# Substitutions in a minibinder against Kluyveromyces POP8

The binder covered a mostly helical patch of the ribonucleases P/MRP protein subunit POP8 from Kluyveromyces. The patch offered a phenylalanine, a histidine and several aliphatic side chains, along with accessible backbone groups and a few acidic residues. The binder, a helical protein of 82 residues, met it with its first two helices. All structures and outcomes described here were computed, and none was measured in an experiment.

Target sequence: MGKRFHEWYYFKVHATSQDLEKDEETKLDKITWLQIINSALKRSHGVFGEAIEYDILHNDGLDSIIKVNYIDRQVFSTAMTSYISSDELVGVPLVFMIEQQQGKLSDITVPDEDLLWFKKLVEFEEKEIVD

Starting binder sequence: SEEEEFKKAIDERLESIDALIQEGDEKGEEQLRQDVPLIFRFGKKKGISEETVKEMLEENKKNMSEKLQKLLERYIDEYLNQ

Here is the predicted structure of the unmutated complex.
Amino acid sequence: MGKRFHEWYYFKVHATSQDLEKDEETKLDKITWLQIINSALKRSHGVFGEAIEYDILHNDGLDSIIKVNYIDRQVFSTAMTSYISSDELVGVPLVFMIEQQQGKLSDITVPDEDLLWFKKLVEFEEKEIVD
Amino acid sequence: SEEEEFKKAIDERLESIDALIQEGDEKGEEQLRQDVPLIFRFGKKKGISEETVKEMLEENKKNMSEKLQKLLERYIDEYLNQ
Repeated sequence: MGKRFHEWYYFKVHATSQDLEKDEETKLDKITWLQIINSALKRSHGVFGEAIEYDILHNDGLDSIIKVNYIDRQVFSTAMTSYISSDELVGVPLVFMIEQQQGKLSDITVPDEDLLWFKKLVEFEEKEIVD
Repeated sequence: SEEEEFKKAIDERLESIDALIQEGDEKGEEQLRQDVPLIFRFGKKKGISEETVKEMLEENKKNMSEKLQKLLERYIDEYLNQ
């Protein structure tokens, strides 16, 4: 394995209120996911969490796919899994679980109904990595 | 000034971590290890050189426990010599 100059890491993150009925009623838009992630990083690492770059590649309901720099994978994981959101965001507190983490986006599993757009997302992401 | 605010942020963060270290909480050492690179990268985004960030860290650590000082010195060295 040669030297890697640019390396990304991918998370599939699931939010839950731990109440199935409330989870069925709750959908997080991209802006809300951004607020959650920024707050989690700041709570875990103070203002220095702003140095962590991430990109929300996809979000649907209580799930998101997030790209981070490989060197930040542990920092991001710690921040998200230790965070409890304010009930001010969506009316209930949420906790977050990492359902998958992978070094390649193509290794993330999605439901069959999502396969078409997911393959397009993988193709797009692989073009950006190659430059 | 941005440097004064940056120095204050470092102090607050080191104090928080030092409290964990003094309580014997293993999370304190891991948090320090994670935060040292973030402090340098945050400084870079603000236009503050690694030399200046190192000086700020060296100054702020003087008010911390001996254990934190030794761990911080190790993690600074690891970051700068990679």

Each mutant was built on the best design available at that point, called the working design, and compared with it.

## L38A

Binder Leu38, on helix 2, rested against target His45 and Ile52. Cutting it back to alanine was predicted to worsen binding greatly. The mutant could not be placed reliably on the target, so it offered no contacts to inspect. A lone methyl group probably left empty the space that leucine had filled.

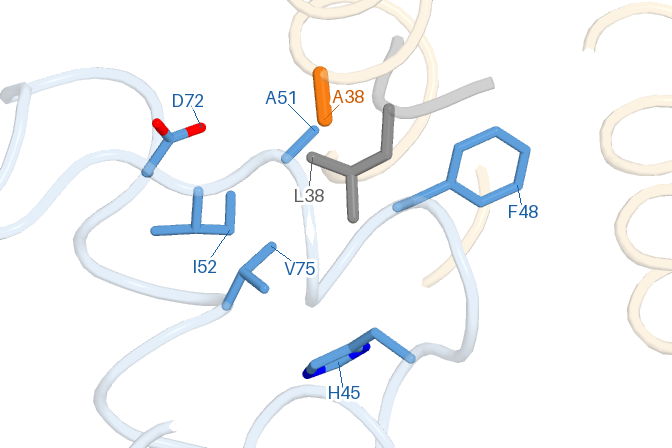
L38A with target His45, Phe48 and Ile52, showing the old side chain in gray, the new one in orange and target residues in blue. The close-ups each come from a single predicted structure, whose polar contacts are dashed; only those that persist from model to model count as bonds in the text.

## L38W

The same leucine, lying against target His45 and Ile52, was next enlarged to tryptophan. By prediction, this probably impaired binding severely, and again no trustworthy pose emerged. The rigid indole was presumably too bulky for the site, which suggested that fit mattered as well as hydrophobicity.

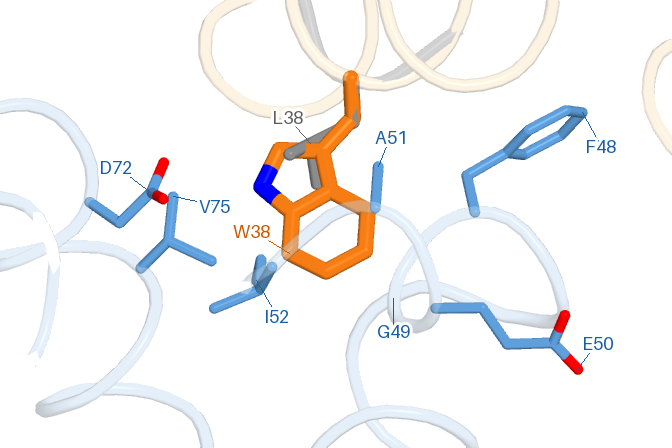
L38W laid onto the earlier design's pose, with target Phe48, Ala51 and Ile52.

## R13E, R41N and F42R

Binder Arg13, which hydrogen-bonded to the backbone of target Ser44, became glutamate. Binder Arg41, which engaged the target's Ala51 backbone and Asp72 carboxylate, became asparagine, and binder Phe42, which covered target Val47, Phe48 and Glu50, became arginine. Computed binding was far weaker, with no dependable pose. Giving up a salt bridge or bringing charge onto a hydrophobic contact could have been responsible, but the effects could not be separated.

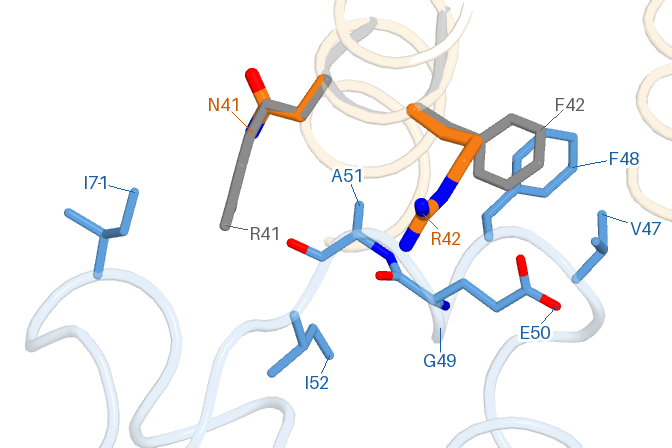
F42R and R41N laid onto the earlier design's pose, with target Val47, Phe48 and Ala51.

## R13Q

On helix 1, binder Arg13 lay against target His45 and Phe48 while bonding to the Ser44 backbone. Glutamine in its place was predicted to improve binding, and this mutant became the working design.

Gln13 kept those contacts and added a hydrogen bond to the backbone of target Gly46. A shorter, neutral amide, able both to donate and to accept, plausibly suited this stretch of backbone. Elsewhere, binder Gln31 gained a bond to the target's Ser44 backbone and binder Gln34 reached target Gln74, while binder Arg41 lost its bond to target Ala51.

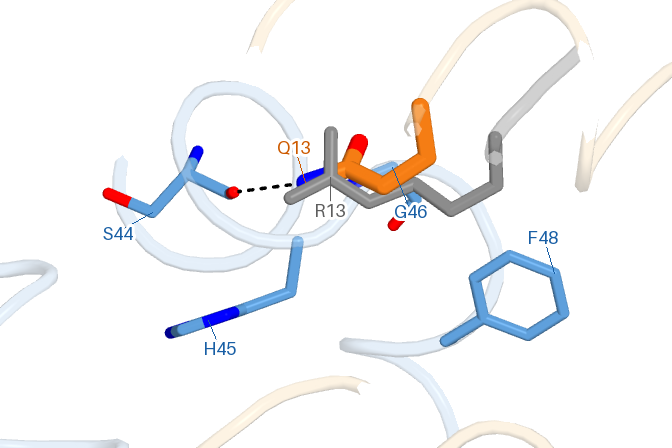
R13Q with target Ser44, His45, Gly46 and Phe48.

## A9D, F42L and Y75F

Binder Ala9, against target Phe48, became aspartate, and binder Phe42, over target Val47, Phe48 and Glu50, became leucine. Tyr75, on binder helix 4 and without lasting target contact, became phenylalanine. Together they probably improved binding, according to the prediction, and all three were carried forward.

Asp9 touched target Val47 as well as Phe48, and Leu42 kept the ring's partners. Binder Arg41 recovered its backbone bond, although binder Gln13 lost its own. Leucine may have fitted more comfortably, but no single substitution could be credited.

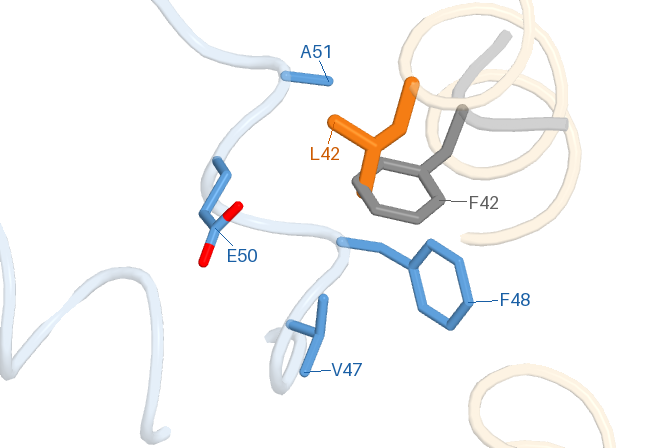
F42L with target Val47, Phe48, Glu50 and Ala51.

## L38Q

Binder Leu38 now sat among target His45, Phe48, Ala51 and Ile52. With glutamine there, computed binding was far weaker and the binder's position was uncertain. Glutamine is close to leucine in size, so the likely cost was burying a polar amide among largely nonpolar neighbours.

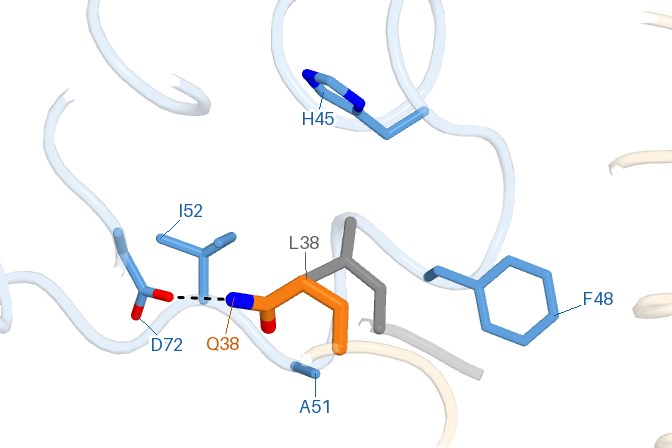
L38Q with target His45, Phe48, Ala51 and Ile52.

## D9V, Q13M and K45L

Three polar binder residues became hydrophobic. Asp9 had touched target Val47 and Phe48, Gln13 had touched target Phe48, and Lys45 had bonded to the target's Glu50 backbone and paired with its Glu53. The combination was predicted to worsen binding sharply and gave no reliable complex. Added hydrophobicity apparently could not replace the polar interactions, though the share of each substitution was unknown.

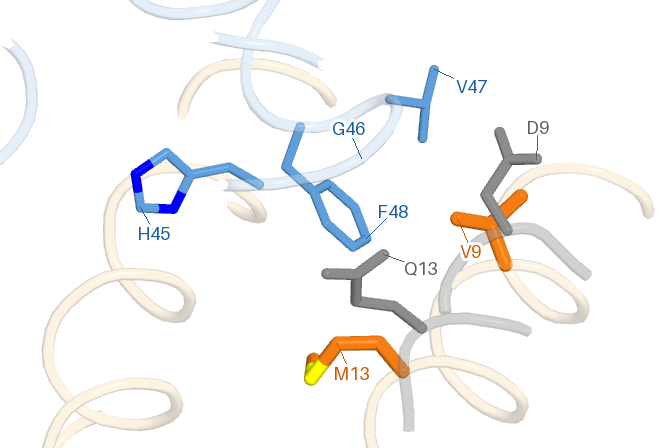
D9V and Q13M with target His45, Gly46, Val47 and Phe48.

## R41K

Binder Arg41 bonded to the backbone of target Ala51, leaned on target Ile71 and formed a salt bridge with target Asp72. Lysine probably impaired binding, as modelled, and was not kept. It preserved the salt bridge and touched Ala51, but lost the hydrogen bond and the Ile71 contact. In this design, the broad guanidinium group seemed to provide something beyond charge.

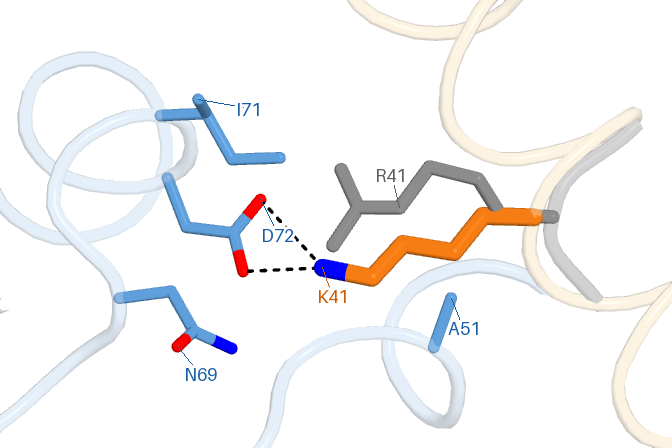
R41K with target Ala51, Ile71 and Asp72.

## K45N

Binder Lys45, which reached the backbone of target Glu50 and the carboxylate of target Glu53, was changed to asparagine. The computation gave weaker binding, so lysine stayed. Asn45 made no persistent contact with the target, probably because it lacked both the length and the positive charge to engage this acidic edge.

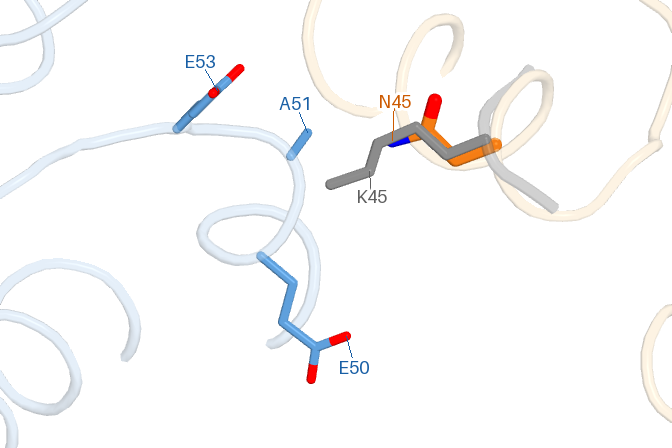
K45N with target Glu50, Ala51 and Glu53.

## D35N, I39V and R41K

Three conservative substitutions fell on binder helix 2, where Asp35 hydrogen-bonded to target His45, Ile39 lay on target Phe48, and Arg41 engaged target Ala51, Ile71 and Asp72. The set was predicted to worsen binding greatly.

Asn35 only grazed target His45 and Phe48, Val39 still met Phe48, and Lys41 kept the salt bridge without the backbone bond. The drop exceeded that for R41K alone, so the lost histidine bond or the smaller valine probably added to the cost.

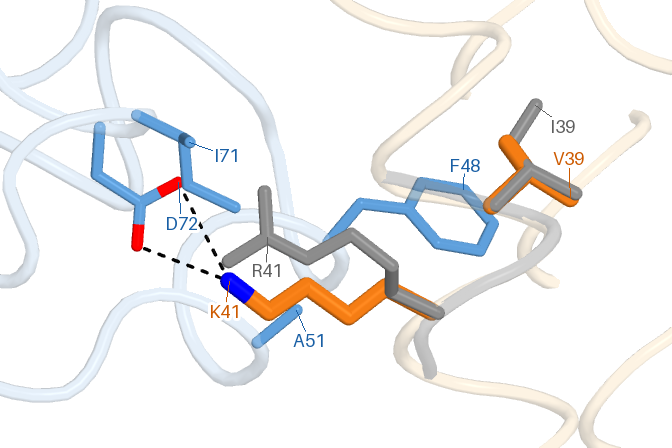
R41K and I39V with target Phe48, Ala51, Ile71 and Asp72.

## Q31Y, Q34I and L38Q

Binder Gln31, bonded to target Ser44 and His45, became tyrosine, and binder Gln34, against target His45 and Val75, became isoleucine. Binder Leu38, in its site beside target Phe48 and Ile52, again became glutamine. By prediction, this probably impaired binding severely.

Tyr31 found a hydrogen bond to target Ser82, Ile34 met target Gln74, Val75 and Thr78, and Gln38 bonded to the target's Phe48 backbone. Binder Arg41, however, lost both its backbone bond and its salt bridge. L38Q had been very damaging alone and could have explained the result, leaving the other two unjudged.

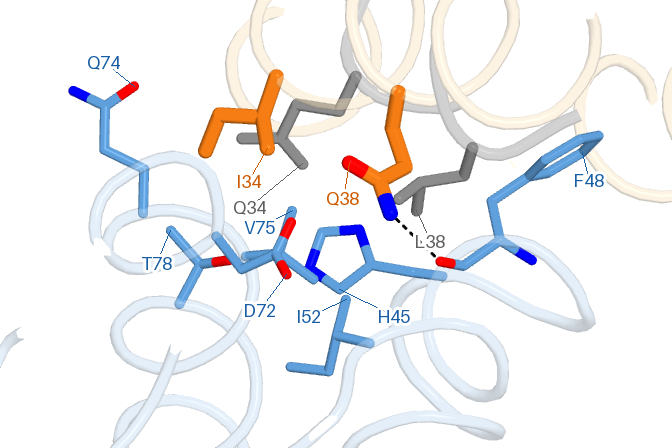
L38Q and Q34I with target His45, Phe48, Val75 and Thr78.

## Q31L

Binder Gln31, which hydrogen-bonded to target His45 and the backbone of target Ser44, was replaced by leucine. Computed binding was tighter, and this mutant became the working design.

Leu31 simply rested on Ser44, while binder Gln13 regained its bonds to the target's Ser44 and Gly46 backbone and its contact with His45. The two glutamines may have been competing for the same stretch of target, in which case a nonpolar residue at 31 would have let Gln13 settle.

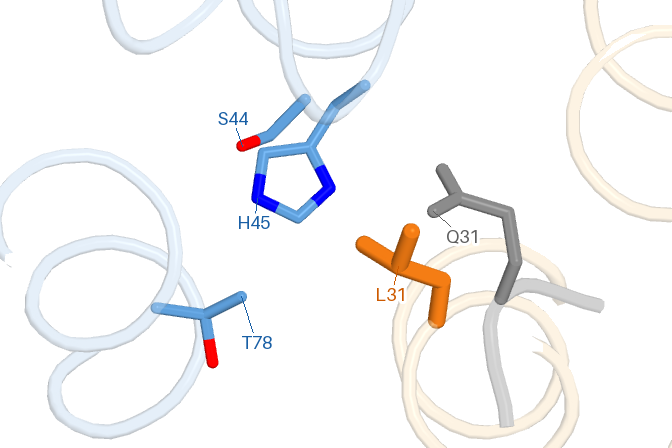
Q31L with target Ser44, His45 and Thr78.

## R41K alongside Leu31

Binder Arg41 still held the target's Ala51 backbone and Asp72, but no longer touched its Ile71. This time, lysine was predicted to leave binding about the same, and the working design kept arginine.

Lys41 again retained the salt bridge without the backbone bond. New contacts, from binder Gln34 to target Thr78 and binder Leu42 to target Ala51, may have compensated, or arginine may have had less to lose here. The cost of this substitution evidently depended on its surroundings.

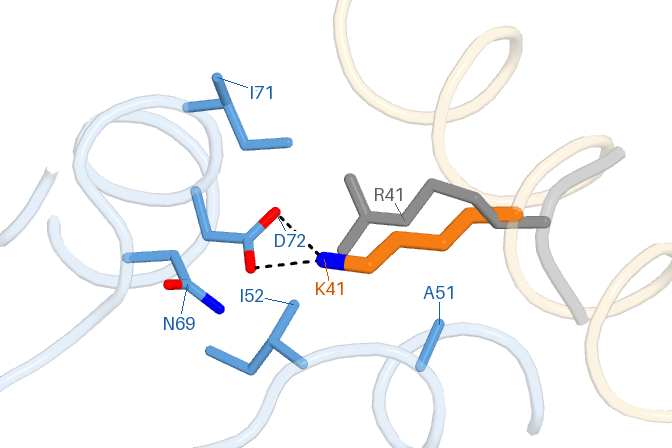
R41K with target Ala51, Ile52, Ile71 and Asp72.

## D9A

Binder Asp9, against target Val47 and Phe48, was returned to alanine. This probably made no real difference to modelled binding, and aspartate stayed. Alanine touched the same two residues, so the carboxylate seemed dispensable. That hinted that the earlier gain from three substitutions owed more to F42L or Y75F.

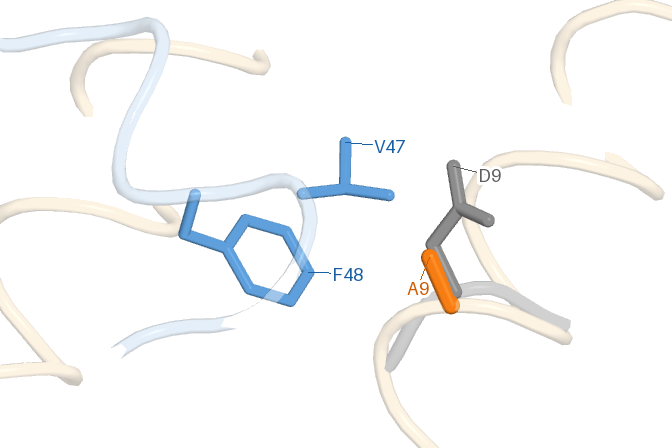
D9A with target Val47 and Phe48.

## Q13R

Binder Gln13, bonded to the target's Ser44 and Gly46 backbone and resting on its His45 and Phe48, was returned to arginine. Computed binding was far weaker. Arg13 kept all of these contacts except the Gly46 bond, but binder Leu31 left target Ser44 and binder Asp35 no longer packed against target His45. The longer, charged side chain probably disturbed its neighbours as well as forfeiting a bond.

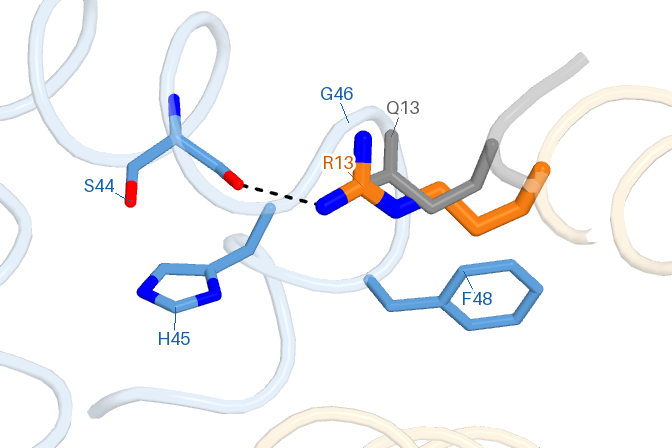
Q13R with target Ser44, His45, Gly46 and Phe48.

## Q13M

The same glutamine, with its bonds to target Ser44 and Gly46, was then changed to methionine, which was predicted to worsen binding. Met13 still lay on target His45 and Phe48 but made neither backbone bond, and binder Leu31 again lost Ser44. Since methionine has a similar length, this pointed to the amide as the useful part of glutamine.

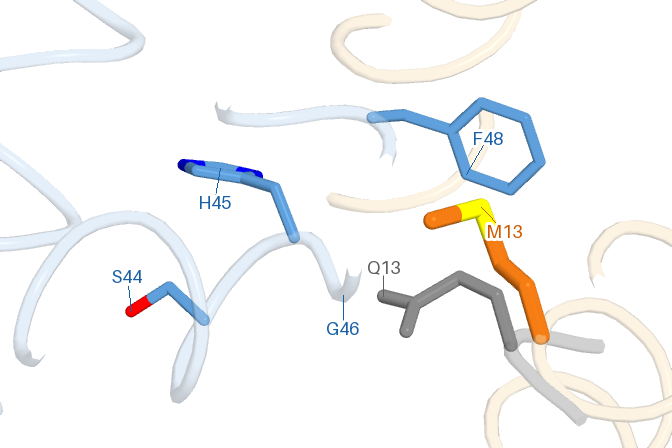
Q13M with target Ser44, His45, Gly46 and Phe48.

## I10V, L31H and L42A

Binder Ile10, on target Phe48, became valine; binder Leu31, on target Ser44, became histidine; and binder Leu42, on target Val47 and Phe48, became alanine. The prediction was that these probably impaired binding.

Val10 and Ala42 both still touched Phe48, but Ala42 fell short of Val47, and His31 bonded to the Ser44 backbone. Thinner hydrophobic packing and the return of a polar group at binder position 31 were both plausible causes.

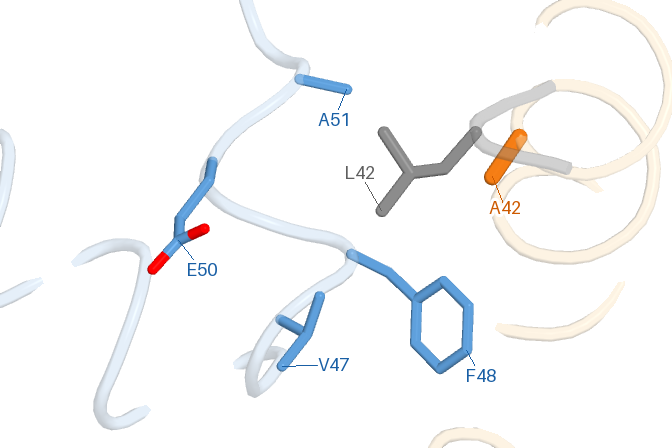
L42A with target Val47, Phe48, Glu50 and Ala51.

## L31I

Binder Leu31, resting on target Ser44, was exchanged for isoleucine. Computed binding was essentially unaltered, and leucine stayed. Ile31 reached target Thr78 as well as Ser44, while a few contacts farther along the helix slipped, including the bond from binder Arg41 to target Ala51. Either branched aliphatic side chain appeared to serve.

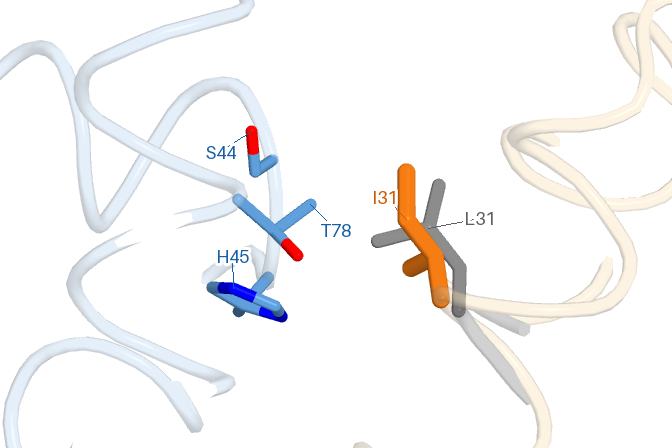
L31I with target Ser44, His45 and Thr78.

## The design with A9D, R13Q, Q31L, F42L and Y75F

The best design overall was the working design reached with Q31L. It was predicted to bind far better than the starting design, and its interface was modelled with confidence.

Final binder sequence: SEEEEFKKDIDEQLESIDALIQEGDEKGEELLRQDVPLIFRLGKKKGISEETVKEMLEENKKNMSEKLQKLLERFIDEYLNQ

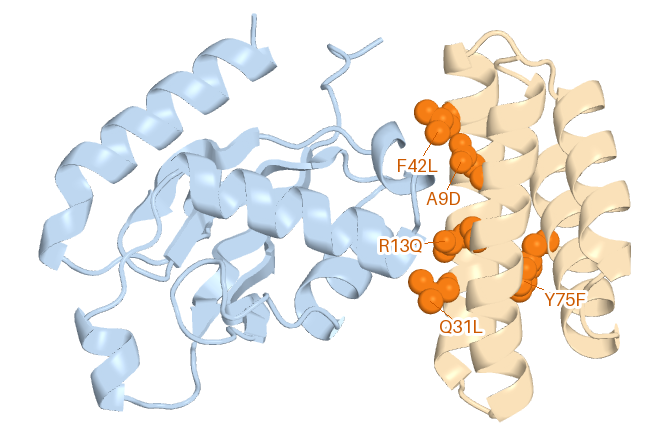
The whole final complex, with the target in pale blue, the binder in pale orange and side chains that differ from the start as orange spheres.

The predictions favored a binder that surrounded target Phe48, here using Phe6 and Ile10 from helix 1 and Leu38, Ile39 and Leu42 from helix 2. Binder position 38 called for a medium-sized aliphatic side chain, since smaller, bulkier and polar replacements all fared very badly. Position 13 did best with glutamine, whose amide could bond to the target's Ser44 and Gly46 backbone. Position 31 favored leucine or isoleucine, while position 9 accepted either alanine or aspartate.

Around that core, the favored designs offered long, positive side chains to the target's acidic residues. Binder position 41 paired with target Asp72, with arginine the safer choice. Lysine outperformed asparagine at binder position 45, although it was not among the final design's steady contacts. Binder Asp35 also seemed worth keeping opposite target His45, though it was never changed alone.

The predictions argued against arginine or methionine at binder position 13, a short neutral residue at 45, and any of the tested departures from leucine at 38. Less certainly, they also discouraged trimming several of the hydrophobic side chains around target Phe48 at once.